# Reading a Minibinder Interface on a Tail Assembly Chaperone, One Variant at a Time

The surface covered by this binder is a patchwork: leucines offer greasy footholds, while arginines, glutamates and polar loop residues surround them. It belongs to a tail assembly chaperone from Actinomycetes, and the sequence shown may be only one domain of the protein. The binder is a 93-residue helical minibinder.

Target sequence: MSTENTGYAQFDDLLTPVADVTEDVDLGNGRRVKVRGLTRYELILSGKGTDDATLVERRNLSTCLVEPKLTLAQAERWQKASTPDVIAKVTNAIRRLSGLAEGAAKSDVPGDGDDGS

Starting binder sequence: SNYYEYGAYYFENPTENLLFDVLFEEVMKELLANYDPEESEEELFEELRQVMKERMLEKGFTEEQAEFPFEDPEAREELRERMREKLEEFLNQ

Folding the sequences together gives this model.
């Protein structure tokens, strides 16, 4: 029962799952993939224990592709086979959905953030 | 078929697979910092098995989850290959 509006979140309000927000990304070959953003925990894990940006990207691809699902080994094979621009389209979408893109830092744009208000 | 049968996806939960990979990288780094060139790949793999299982249990994996990557024939082979790749990278630094 929420009889007064305090503006403060309740615990359940905090549990909006990142996995429910997805984006289709066109690979430029008539095919598309579906991605989601990283949870905060996953973001911390992605960079943990490594300075290897290629490994961090691989982890993010494997973690965030909803369709198709990629193993870490498959993500590595994709990194080795793909042109940089295709992978960048996907990783940029992941960063944006995670709130990490430069556009996220530019939420002062009048069109407004995810509030839409 | 089970989607983790294609290697590297040992668990249904992507977060658990990510955590596993983080632990694998950390443990390999620790093992290789103390690498003995007289140690066989099999001895290194057994060390990896022991330390990984301990770390996975500490992070809340079940005993079944902690054992799976080292008991399942496909997962075990892939993990051994991953270990070998890390060793080769280390030796080529």
């Amino acid at each position: 029962m929420s009889t007064e509006n305090t503006g403060y979140a309740q615990f359940d309000d905090l549990l909006t799952p990142v996995a429910d927000v997805t984006e289709d990304v066109d690979l430029g070959n008539g095919r598309r993939v579906k991605v989601r953003g990283l949870t905060r925990y996953e973001l911390i894990l992605s960079g943990k224990g490594t300075d290897d940006a290629t490994l961090v990207e691989r982890r993010n691809l494997s973690t965030c592709l909803v369709e198709p699902k990629l193993t870490l080994a498959q993500a590595e094979r994709w990194q080795k086979a793909s042109t940089p621009d295709v992978i960048a389209k996907v990783t940029n979408a992941i960063r944006r959905l995670s709130g990490l893109a430069e556009g996220a830092a530019k939420s002062d744009v009048p069109g407004d953030g995810d509030d839409g208000s | 078929s089970n989607y983790y049968e294609y290697g590297a996806y040992y668990f249904e939960n992507p977060t658990e697979n990510l955590l596993f990979d983080v632990l694998f990288e950390e443990v390999m780094k620790e093992l290789l910092a103390n690498y003995d060139p007289e140690e066989s790949e099999e001895e290194l793999f057994e060390e990896l098995r022991q330390v990984m299982k301990e770390r996975m249990l500490e992070k809340g994996f079940t005993e079944e989850q902690a054992e799976f990557p080292f008991e399942d024939p496909e997962a075990r082979e892939e993990l051994r290959e991953r270990m070998r790749e890390k060793l080769e990278e280390f030796l080529n630094q």

In the starting model, binder helix 2 does most of the work. Its Leu18 and Leu19 rest against target Leu45, Val22 touches target Leu45 and Lys48, and Glu25 lies on target Leu55. Asp21 forms a salt bridge with target Arg59 and also contacts target Leu72. Thr15 hydrogen-bonds to target Glu42. Binder helix 1 adds Ala8 against target Leu72 and Tyr9 along the target loop Lys69–Thr71.

Both the structures and the outcomes below are computed, not measured: each verdict reflects how favorable a model judges the interface to be. Each variant is compared with the running best, which at first is the starting design.

## 1. E5D, L19R and E78Y

This variant combines E5D in binder helix 1, L19R in helix 2 and E78Y in helix 5. Together, the substitutions are predicted to be beneficial, and the variant becomes the running best.

The clearest new contact is at position 78. Glu78 has no steady target partner, whereas Tyr78 lies against target Leu72, Ala73 and Glu76 and hydrogen-bonds to Glu76. An aromatic ring with a polar hydroxyl plausibly suits this mixed patch. Arg19 still touches target Leu45, as Leu19 did, and residue 5 stays free of the target. The three effects cannot be separated.

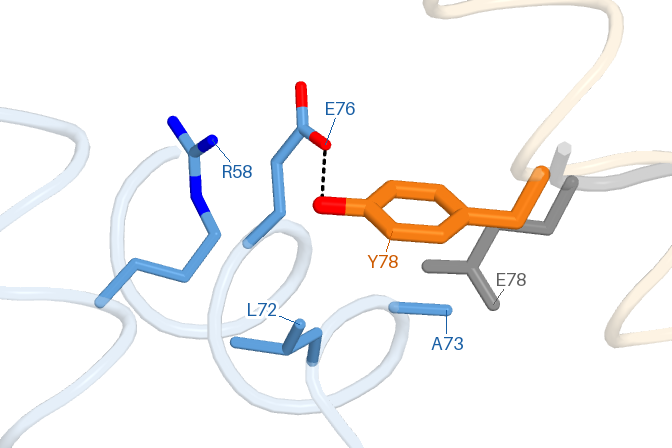
Close-up of E78Y with target Arg58, Leu72, Ala73 and Glu76; the old side chain is gray, the new one orange and the target's residues blue. Only one of the repeated predictions is pictured each time, with dashes for its possible hydrogen bonds; the text counts only contacts that most of the models share.

## 2. Y3E, E74L and Y78F

Here Y3E changes a loop residue near the binder's start, while E74L and Y78F alter helix 5. The combination is predicted to destabilize the complex severely, so the running best stays in place.

Before the change, binder Tyr3 grazes target Lys69 and Gln74, Glu74 lightly touches target Arg77, and Tyr78 makes the contacts just described. The model no longer docks the variant with confidence, so its new contacts cannot be read. One likely contribution is that Phe78 lacks the hydroxyl needed for a side-chain hydrogen bond, but the other two substitutions may matter as much.

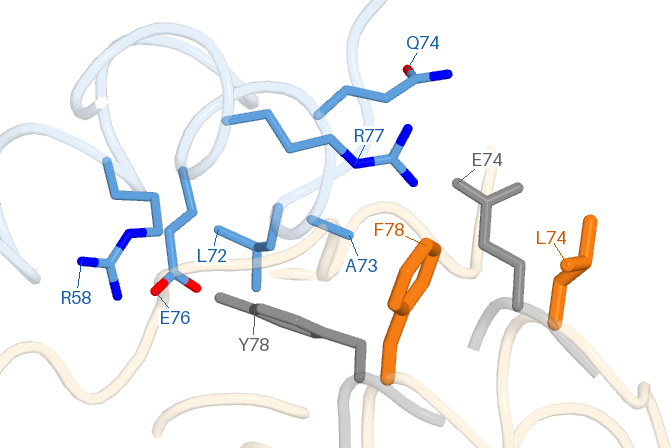
Close-up of Y78F and E74L, laid onto the earlier design's pose, with target Arg58, Leu72, Ala73, Gln74, Glu76 and Arg77.

## 3. Y9F, R19L and K29Q

Y9F lies in binder helix 1; R19L, which restores the starting residue, and K29Q lie in helix 2. This variant is expected to reduce affinity, and it is not carried forward.

The contacts offer no obvious culprit. Phe9 gains a contact with target Leu72 where Tyr9 only brushed Thr71. Leu19 keeps the contact with target Leu45, and Gln29 keeps Lys29's hydrogen bond to the backbone of target Gly49. Elsewhere, binder Leu18 loses its contact with target Thr63. That loss may contribute, but it does not settle the matter.

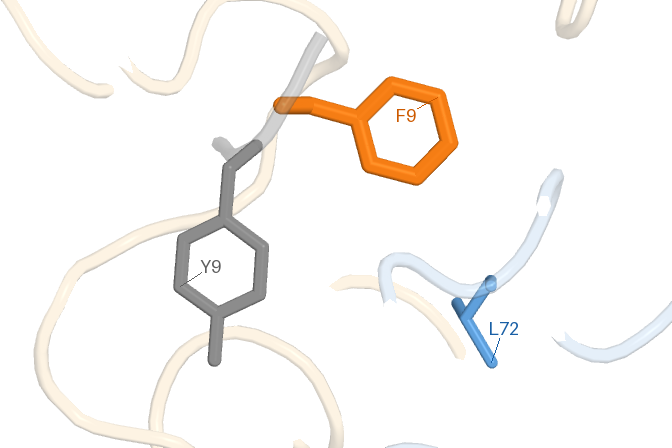
Close-up of Y9F with target Leu72.

## 4. N17Q, E25H and F68N

N17Q and E25H sit in binder helix 2, and F68N in helix 4. As a set they are predicted to stabilize the complex, giving a new running best.

Asn17 has no steady target contact, but Gln17 hydrogen-bonds to target Ser62 and rests on Leu72. Its extra length probably helps it reach them. His25 keeps Glu25's contact with target Leu55, while residue 68 touches nothing on the target in either form. Binder Tyr78 also shifts its hydrogen bond from target Glu76 to Arg58, and binder Glu74 now meets Ala73. Credit belongs to the set.

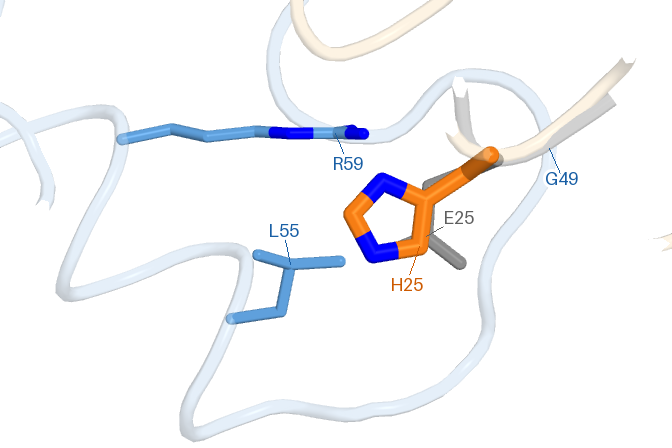
Close-up of E25H with target Gly49, Leu55 and Arg59.

## 5. E38S, A75S and R82Q

E38S changes a binder loop; A75S and R82Q are in helix 5. The trio is expected to enhance affinity and becomes the running best.

Only position 82 faces the target. Arg82 forms a salt bridge with target Glu76 but also sits close to Arg58, another positive charge. Gln82 touches both residues only lightly. Relief from the like-charge clash may outweigh the lost salt bridge, though the serines at 38 and 75, which have no steady target contact, could also contribute.

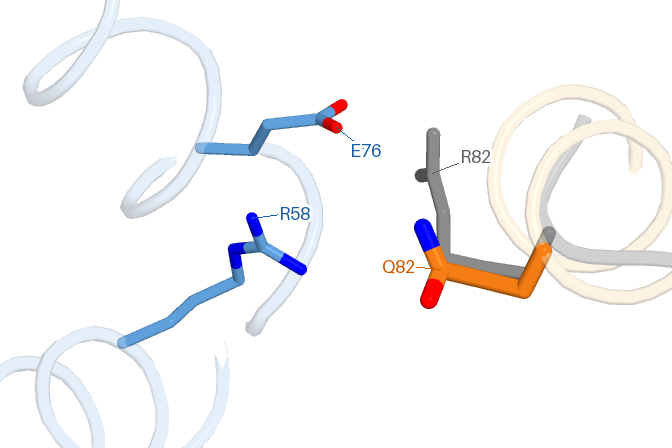
Close-up of R82Q with target Arg58 and Glu76.

## 6. D21W

A single substitution, D21W, replaces an acidic residue in the middle of binder helix 2. It is predicted to be strongly deleterious, and the running best is unchanged.

Asp21 pairs with target Arg59 and touches Leu72. Tryptophan is bulky and uncharged, so it cannot form that salt bridge, which probably explains much of the damage. The variant has no reliably modelled interface from which to read replacement contacts. Because nothing else changes, the predicted loss belongs to this position.

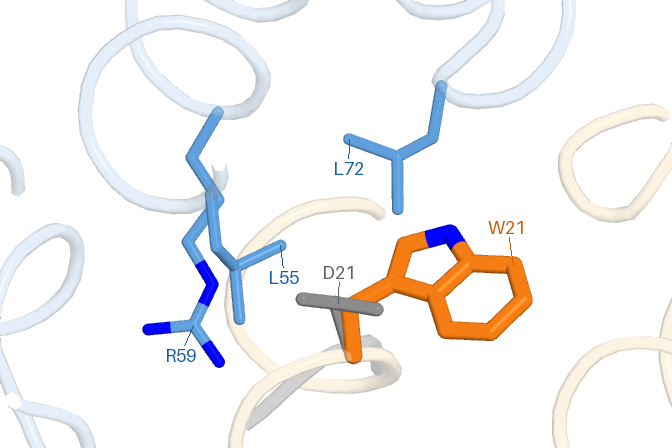
Close-up of D21W with target Leu55, Arg59 and Leu72.

## 7. Y10S, D21L and E81D

Y10S is in binder helix 1, D21L in helix 2 and E81D in helix 5. The combination is predicted to destabilize the complex by a large margin; the running best stands.

Leu21, like Trp21, has no charge to offer target Arg59, so losing the salt bridge is again a reasonable suspect. Tyr10 had made only slight contact with target Thr71, and Glu81 sat near target Glu76, a like-charged neighbor that Asp81 would still repel if it stayed close. The model gives no dependable pose for the variant, and the three changes remain entangled.

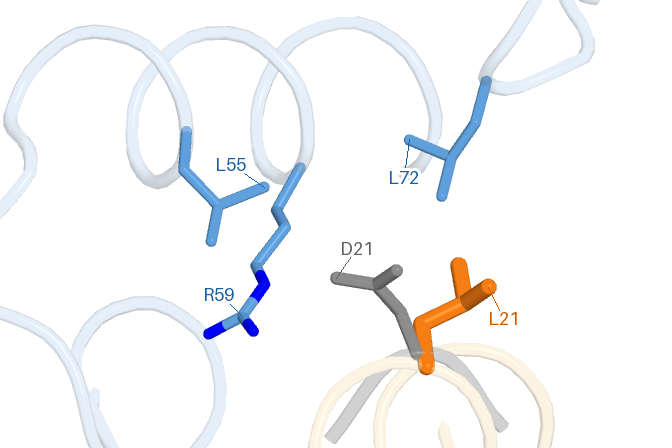
Close-up of D21L with target Leu55, Arg59 and Leu72.

## 8. H25D, Y78K and E81D

This variant places H25D in binder helix 2 and both Y78K and E81D in helix 5. It is expected to reduce affinity greatly, so it is set aside.

Tyr78 had been touching target Arg58, Leu72, Ala73 and Glu76, with a hydrogen bond to Arg58. Lysine removes the aromatic ring and brings a positive charge toward that arginine, a plausible source of trouble. His25 had rested on target Leu55, where aspartate is a less natural greasy partner. With docking now uncertain, neither change can be blamed alone.

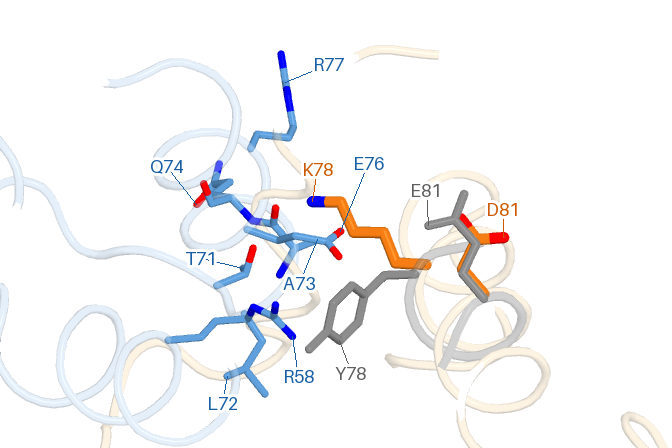
Close-up of Y78K and E81D, laid onto the earlier design's pose, with target Arg58, Thr71, Leu72, Ala73, Gln74, Glu76 and Arg77.

## 9. Y9E, Q17N and S38E

Y9E lies in binder helix 1, Q17N in helix 2 and S38E in a loop. Q17N restores the starting residue. Together they are predicted to be deleterious, and the running best remains.

Gln17 had hydrogen-bonded to target Ser62 and to the backbone of Leu70, while touching Thr71 and Leu72. The shorter Asn17 keeps no steady contact, which suggests that side-chain length matters here. Glu9 also loses Tyr9's contact with target Thr71. Residue 38 remains away from the target, so the contacts assign it no role.

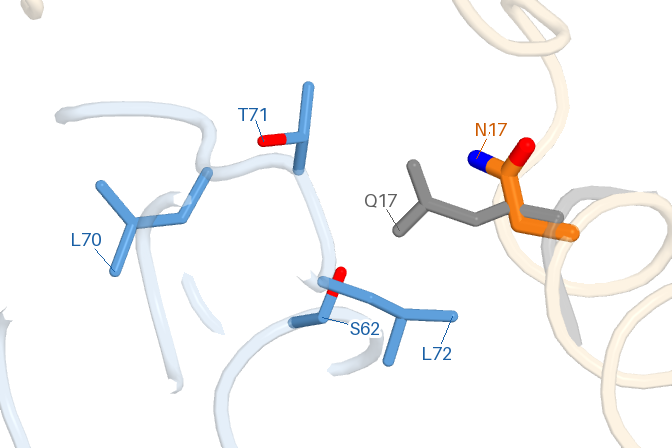
Close-up of Q17N with target Ser62, Leu70, Thr71 and Leu72.

## 10. L18D

L18D changes one residue in binder helix 2. This lone substitution is predicted to be severely deleterious, leaving the running best untouched.

Leu18 nestles among target Glu42, Leu45 and Arg59. Aspartate swaps a greasy side chain for a negative charge, a poor match for Leu45 and potentially repelled by Glu42. Those costs probably exceed any attraction to Arg59. The model loses confidence in the docked arrangement, and here the drop can be assigned to position 18.

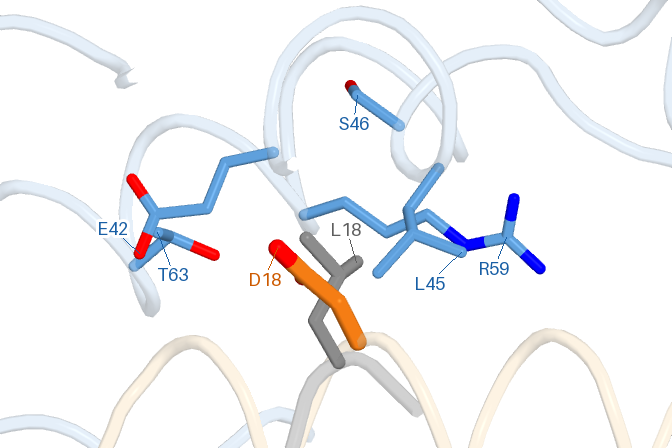
Close-up of L18D, laid onto the earlier design's pose, with target Glu42, Leu45, Ser46, Arg59 and Thr63.

## 11. L18F, V22L and E26Y

All three substitutions, L18F, V22L and E26Y, fall along binder helix 2. The set is predicted to destabilize the complex strongly and is not adopted.

Leu18 and Val22 both contact target Leu45; Val22 also meets Lys48, which Glu26 grazes. Every replacement is larger, so crowding is a fair inference, even though Phe18 and Leu22 remain hydrophobic. No trustworthy new interface is available to show which one fits worst.

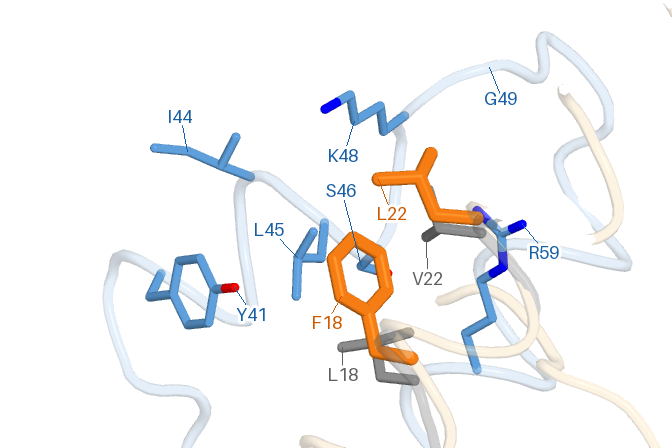
Close-up of L18F and V22L, laid onto the earlier design's pose, with target Tyr41, Ile44, Leu45, Ser46, Lys48, Gly49 and Arg59.

## 12. P14I, L18I and Q82R

P14I and L18I change binder helix 2, while Q82R returns helix 5 to its starting residue. The result is expected to be a large reduction in affinity, and the running best holds.

Pro14 touches target Thr63, and Leu18 keeps its place near Glu42, Leu45 and Arg59. Isoleucine is as greasy as leucine but differently branched, so shape may matter at position 18. Arg82 would also bring back a positive charge near target Arg58. The variant's interface is too uncertain to divide the blame.

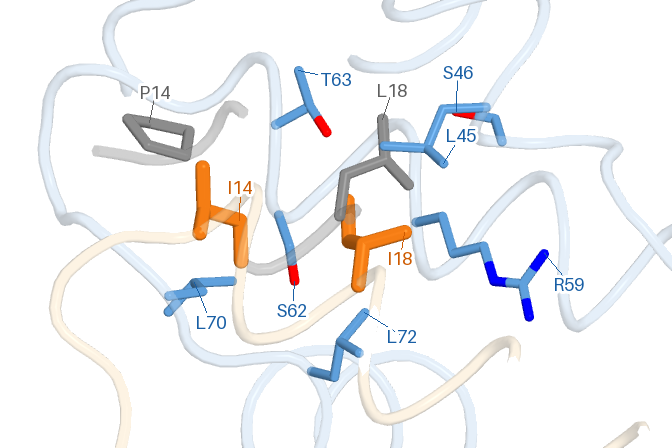
Close-up of L18I and P14I with target Leu45, Ser46, Arg59, Ser62, Thr63, Leu70 and Leu72.

## 13. F20Q

F20Q is a single change in binder helix 2. It is predicted to be beneficial and becomes the running best.

Neither Phe20 nor Gln20 has a steady target contact, so the benefit does not come from a new bond at this position. Elsewhere, binder Phe11 gains contacts with target Lys69 and Leu70, and Tyr6 takes up contact with Thr71 as Tyr9 gives it up. These shifts accompany the improvement, but they do not reveal how residue 20 causes it.

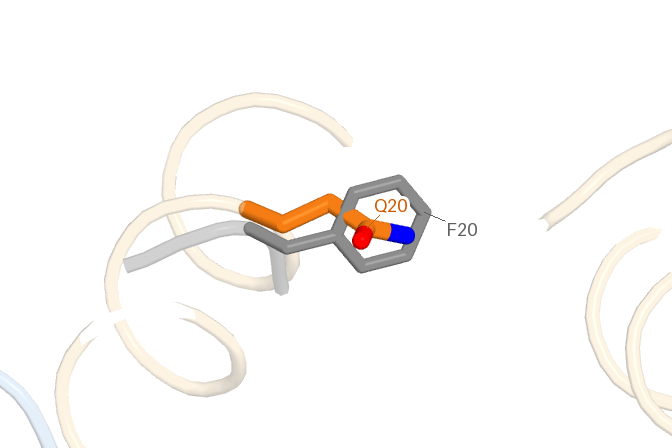
Close-up of F20Q, with no target residue close enough to be drawn.

## 14. F11W, L18F and E26M

F11W is in binder helix 1; L18F and E26M are in helix 2. Together they are predicted to be highly deleterious, so the running best is retained.

Phe11 lies along target Lys69, Leu70 and Thr71, while Leu18 now reaches Thr63 as well as Glu42, Leu45 and Arg59. Trp11 and Phe18 are both larger than the residues they replace, and poor accommodation of that bulk is plausible. Glu26 had only a slight contact with target Lys48. The model offers no secure pose to separate the effects.

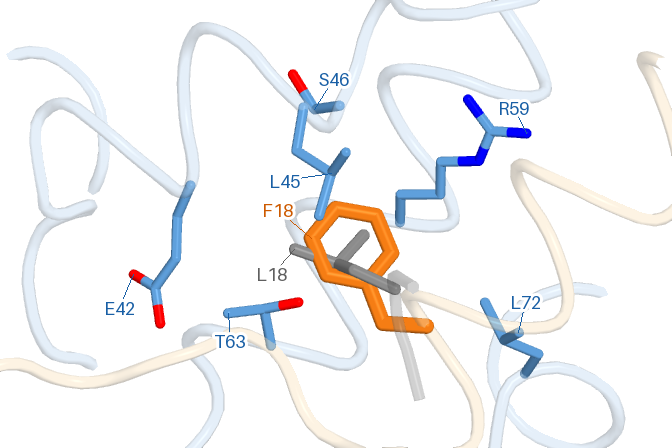
Close-up of L18F with target Glu42, Leu45, Ser46, Arg59, Thr63 and Leu72.

## 15. Q17V, D21W and E74D

Q17V and D21W alter binder helix 2, and E74D shortens an acidic residue in helix 5. This combination is predicted to destabilize the complex greatly; it is not carried forward.

D21W was strongly unfavorable by itself in an earlier background, so losing the salt bridge to target Arg59 is a likely contributor. Val17 also cannot make Gln17's side-chain hydrogen bonds to target Ser62 and the Leu72 backbone. Asp74 keeps the charge that Glu74 uses to pair with target Arg77, but has less reach. Their separate costs are unknown.

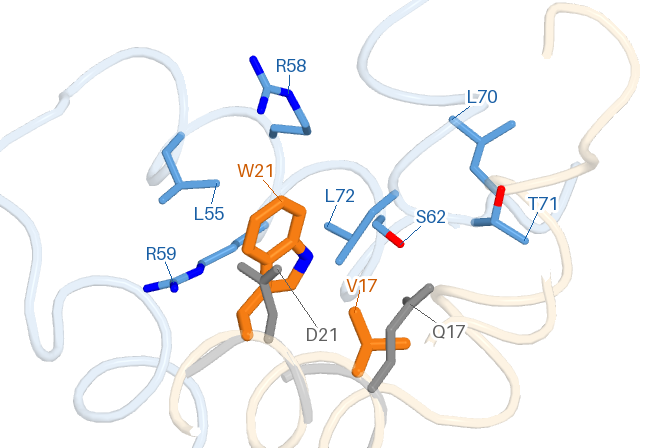
Close-up of D21W and Q17V, laid onto the earlier design's pose, with target Leu55, Arg58, Arg59, Ser62, Leu70, Thr71 and Leu72.

## 16. F11Y, D21G and E74W

The substitutions are F11Y in binder helix 1, D21G in helix 2 and E74W in helix 5. They are expected to reduce affinity sharply, and the running best does not change.

Two salt bridges are at stake: Asp21 with target Arg59, and Glu74 with target Arg77. Neither glycine nor tryptophan can replace the lost negative charge, a sensible partial explanation. Tyr11 adds a hydroxyl beside the Lys69–Thr71 loop, but its own effect is hidden by the other changes and by the poorly defined docking.

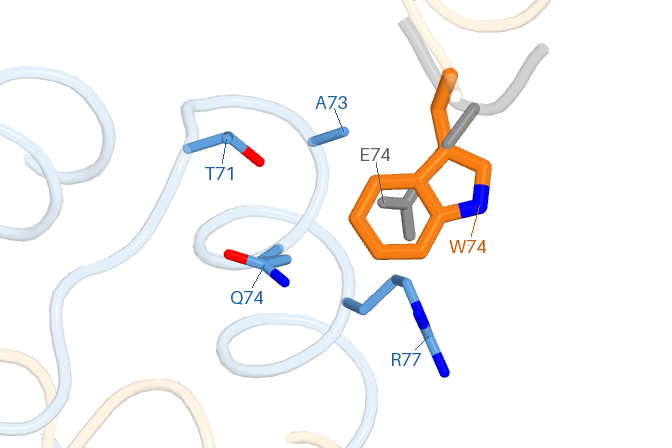
Close-up of E74W, laid onto the earlier design's pose, with target Thr71, Ala73, Gln74 and Arg77.

## 17. T15K, K29L and E74L

T15K and K29L modify binder helix 2, while E74L modifies helix 5. The trio is predicted to be strongly deleterious and is left behind.

Each original residue has a polar partner: Thr15 hydrogen-bonds to target Glu42, Lys29 to the backbone of Gly49, and Glu74 pairs with Arg77. Leucine can supply neither of the last two interactions through its side chain. Lys15 could in principle attract Glu42, so charge alone does not explain that change. No confident arrangement shows what replaces these contacts.

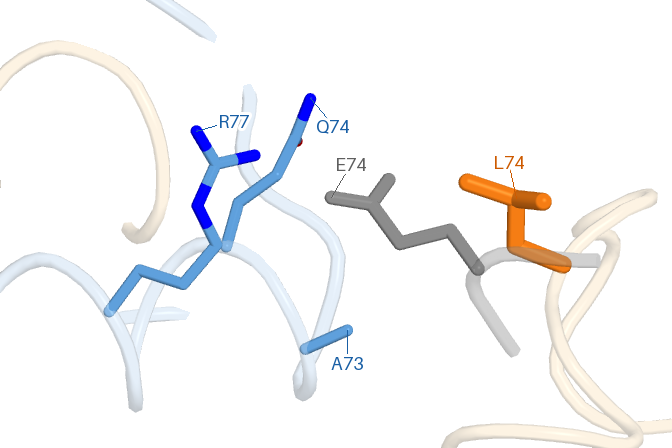
Close-up of E74L, laid onto the earlier design's pose, with target Ala73, Gln74 and Arg77.

## 18. L18I, K29E and Y78H

L18I and K29E lie in binder helix 2, and Y78H in helix 5. This variant is predicted to be far less favorable, so the running best stays.

Its contacts remain readable. Ile18 keeps target Leu45 and Arg59 and gains Leu72, but loses Glu42 and Thr63. Glu29 only skims Gly49, without Lys29's hydrogen bond. His78 bonds to target Glu76 but gives up Arg58, and binder Gln82 loses hydrogen bonds to both. The weakened polar network is a plausible cause, shared among the three changes.

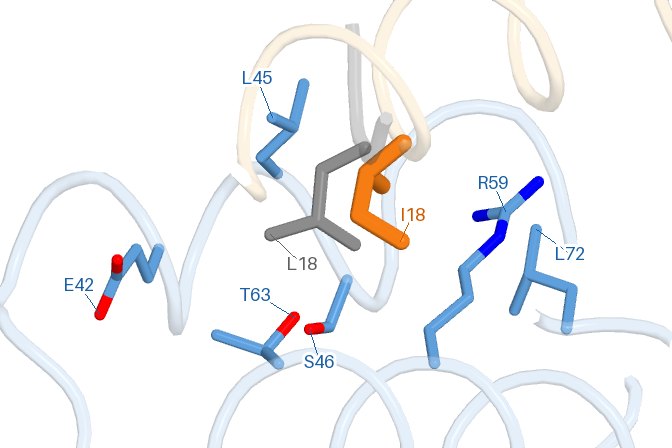
Close-up of L18I with target Glu42, Leu45, Ser46, Arg59, Thr63 and Leu72.

## 19. F11Q

F11Q replaces an aromatic residue in binder helix 1. It is predicted to be neutral, and the running best is kept.

Phe11 touches target Lys69, Leu70 and Thr71. Gln11 retains the first two and adds hydrogen bonds to the Lys69 backbone and to Gln74. Meanwhile, binder Tyr6 loses Thr71 and Gln17 loses its bond to Ser62. New polar contacts may offset those losses, leaving little net change.

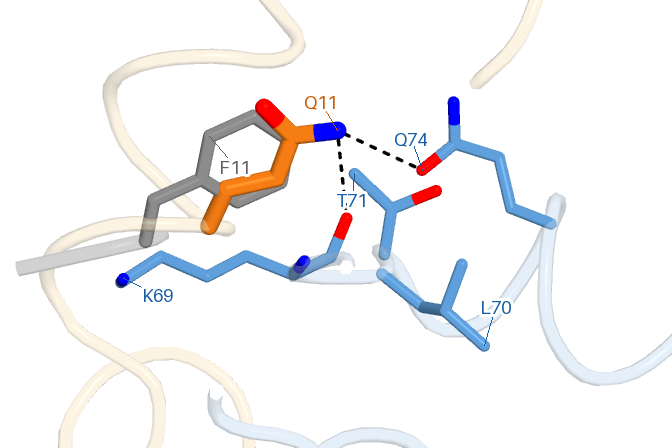
Close-up of F11Q with target Lys69, Leu70, Thr71 and Gln74.

## The overall best design

The overall best is the variant created by F20Q, which also carries E5D, N17Q, L19R, E25H, E38S, F68N, A75S, E78Y and R82Q. It is predicted to be far more favorable than the starting design, with a confidently modelled interface. Whether it binds in reality is unknown.

Final binder sequence: SNYYDYGAYYFENPTEQLRQDVLFHEVMKELLANYDPSESEEELFEELRQVMKERMLEKGFTEEQAENPFEDPESREYLREQMREKLEEFLNQ

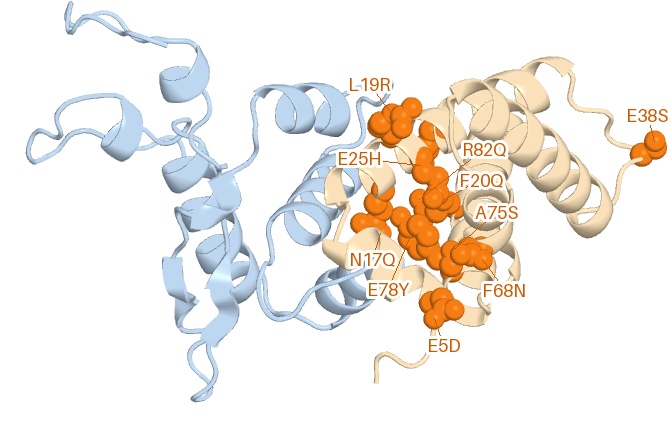
The whole final complex, with the target pale blue, the binder pale orange and the side chains that differ from the start as orange spheres.

## What this target wants from a binder

The predictions favor a binder helix that combines a greasy center with precisely placed polar groups. At position 18, leucine is preferred beside target Leu45 and Arg59. Aspartate fails alone; phenylalanine and isoleucine fare badly only in combinations, so their individual costs are less certain. Position 21 favors aspartate facing Arg59: tryptophan is strongly unfavorable alone, and leucine and glycine appear in similarly poor sets.

Glutamine at 17 seems well suited to Ser62 and Leu72, and tyrosine at 78 to the patch around Arg58, Leu72 and Glu76. Glutamate at 74 is a sensible match for Arg77. Support for all three comes from combined changes, so it is suggestive rather than decisive. Near Arg58, neutral glutamine at 82 looks preferable to arginine, with the same caution.

Position 11 tolerates either phenylalanine or glutamine against the Lys69–Thr71 loop. Position 20 favors glutamine over phenylalanine without touching the target, a reminder that contacts do not explain everything. Overall, the predictions advise against removing the charge facing Arg59, putting a charge in the Leu45 pocket, or assuming that a larger side chain will bind better.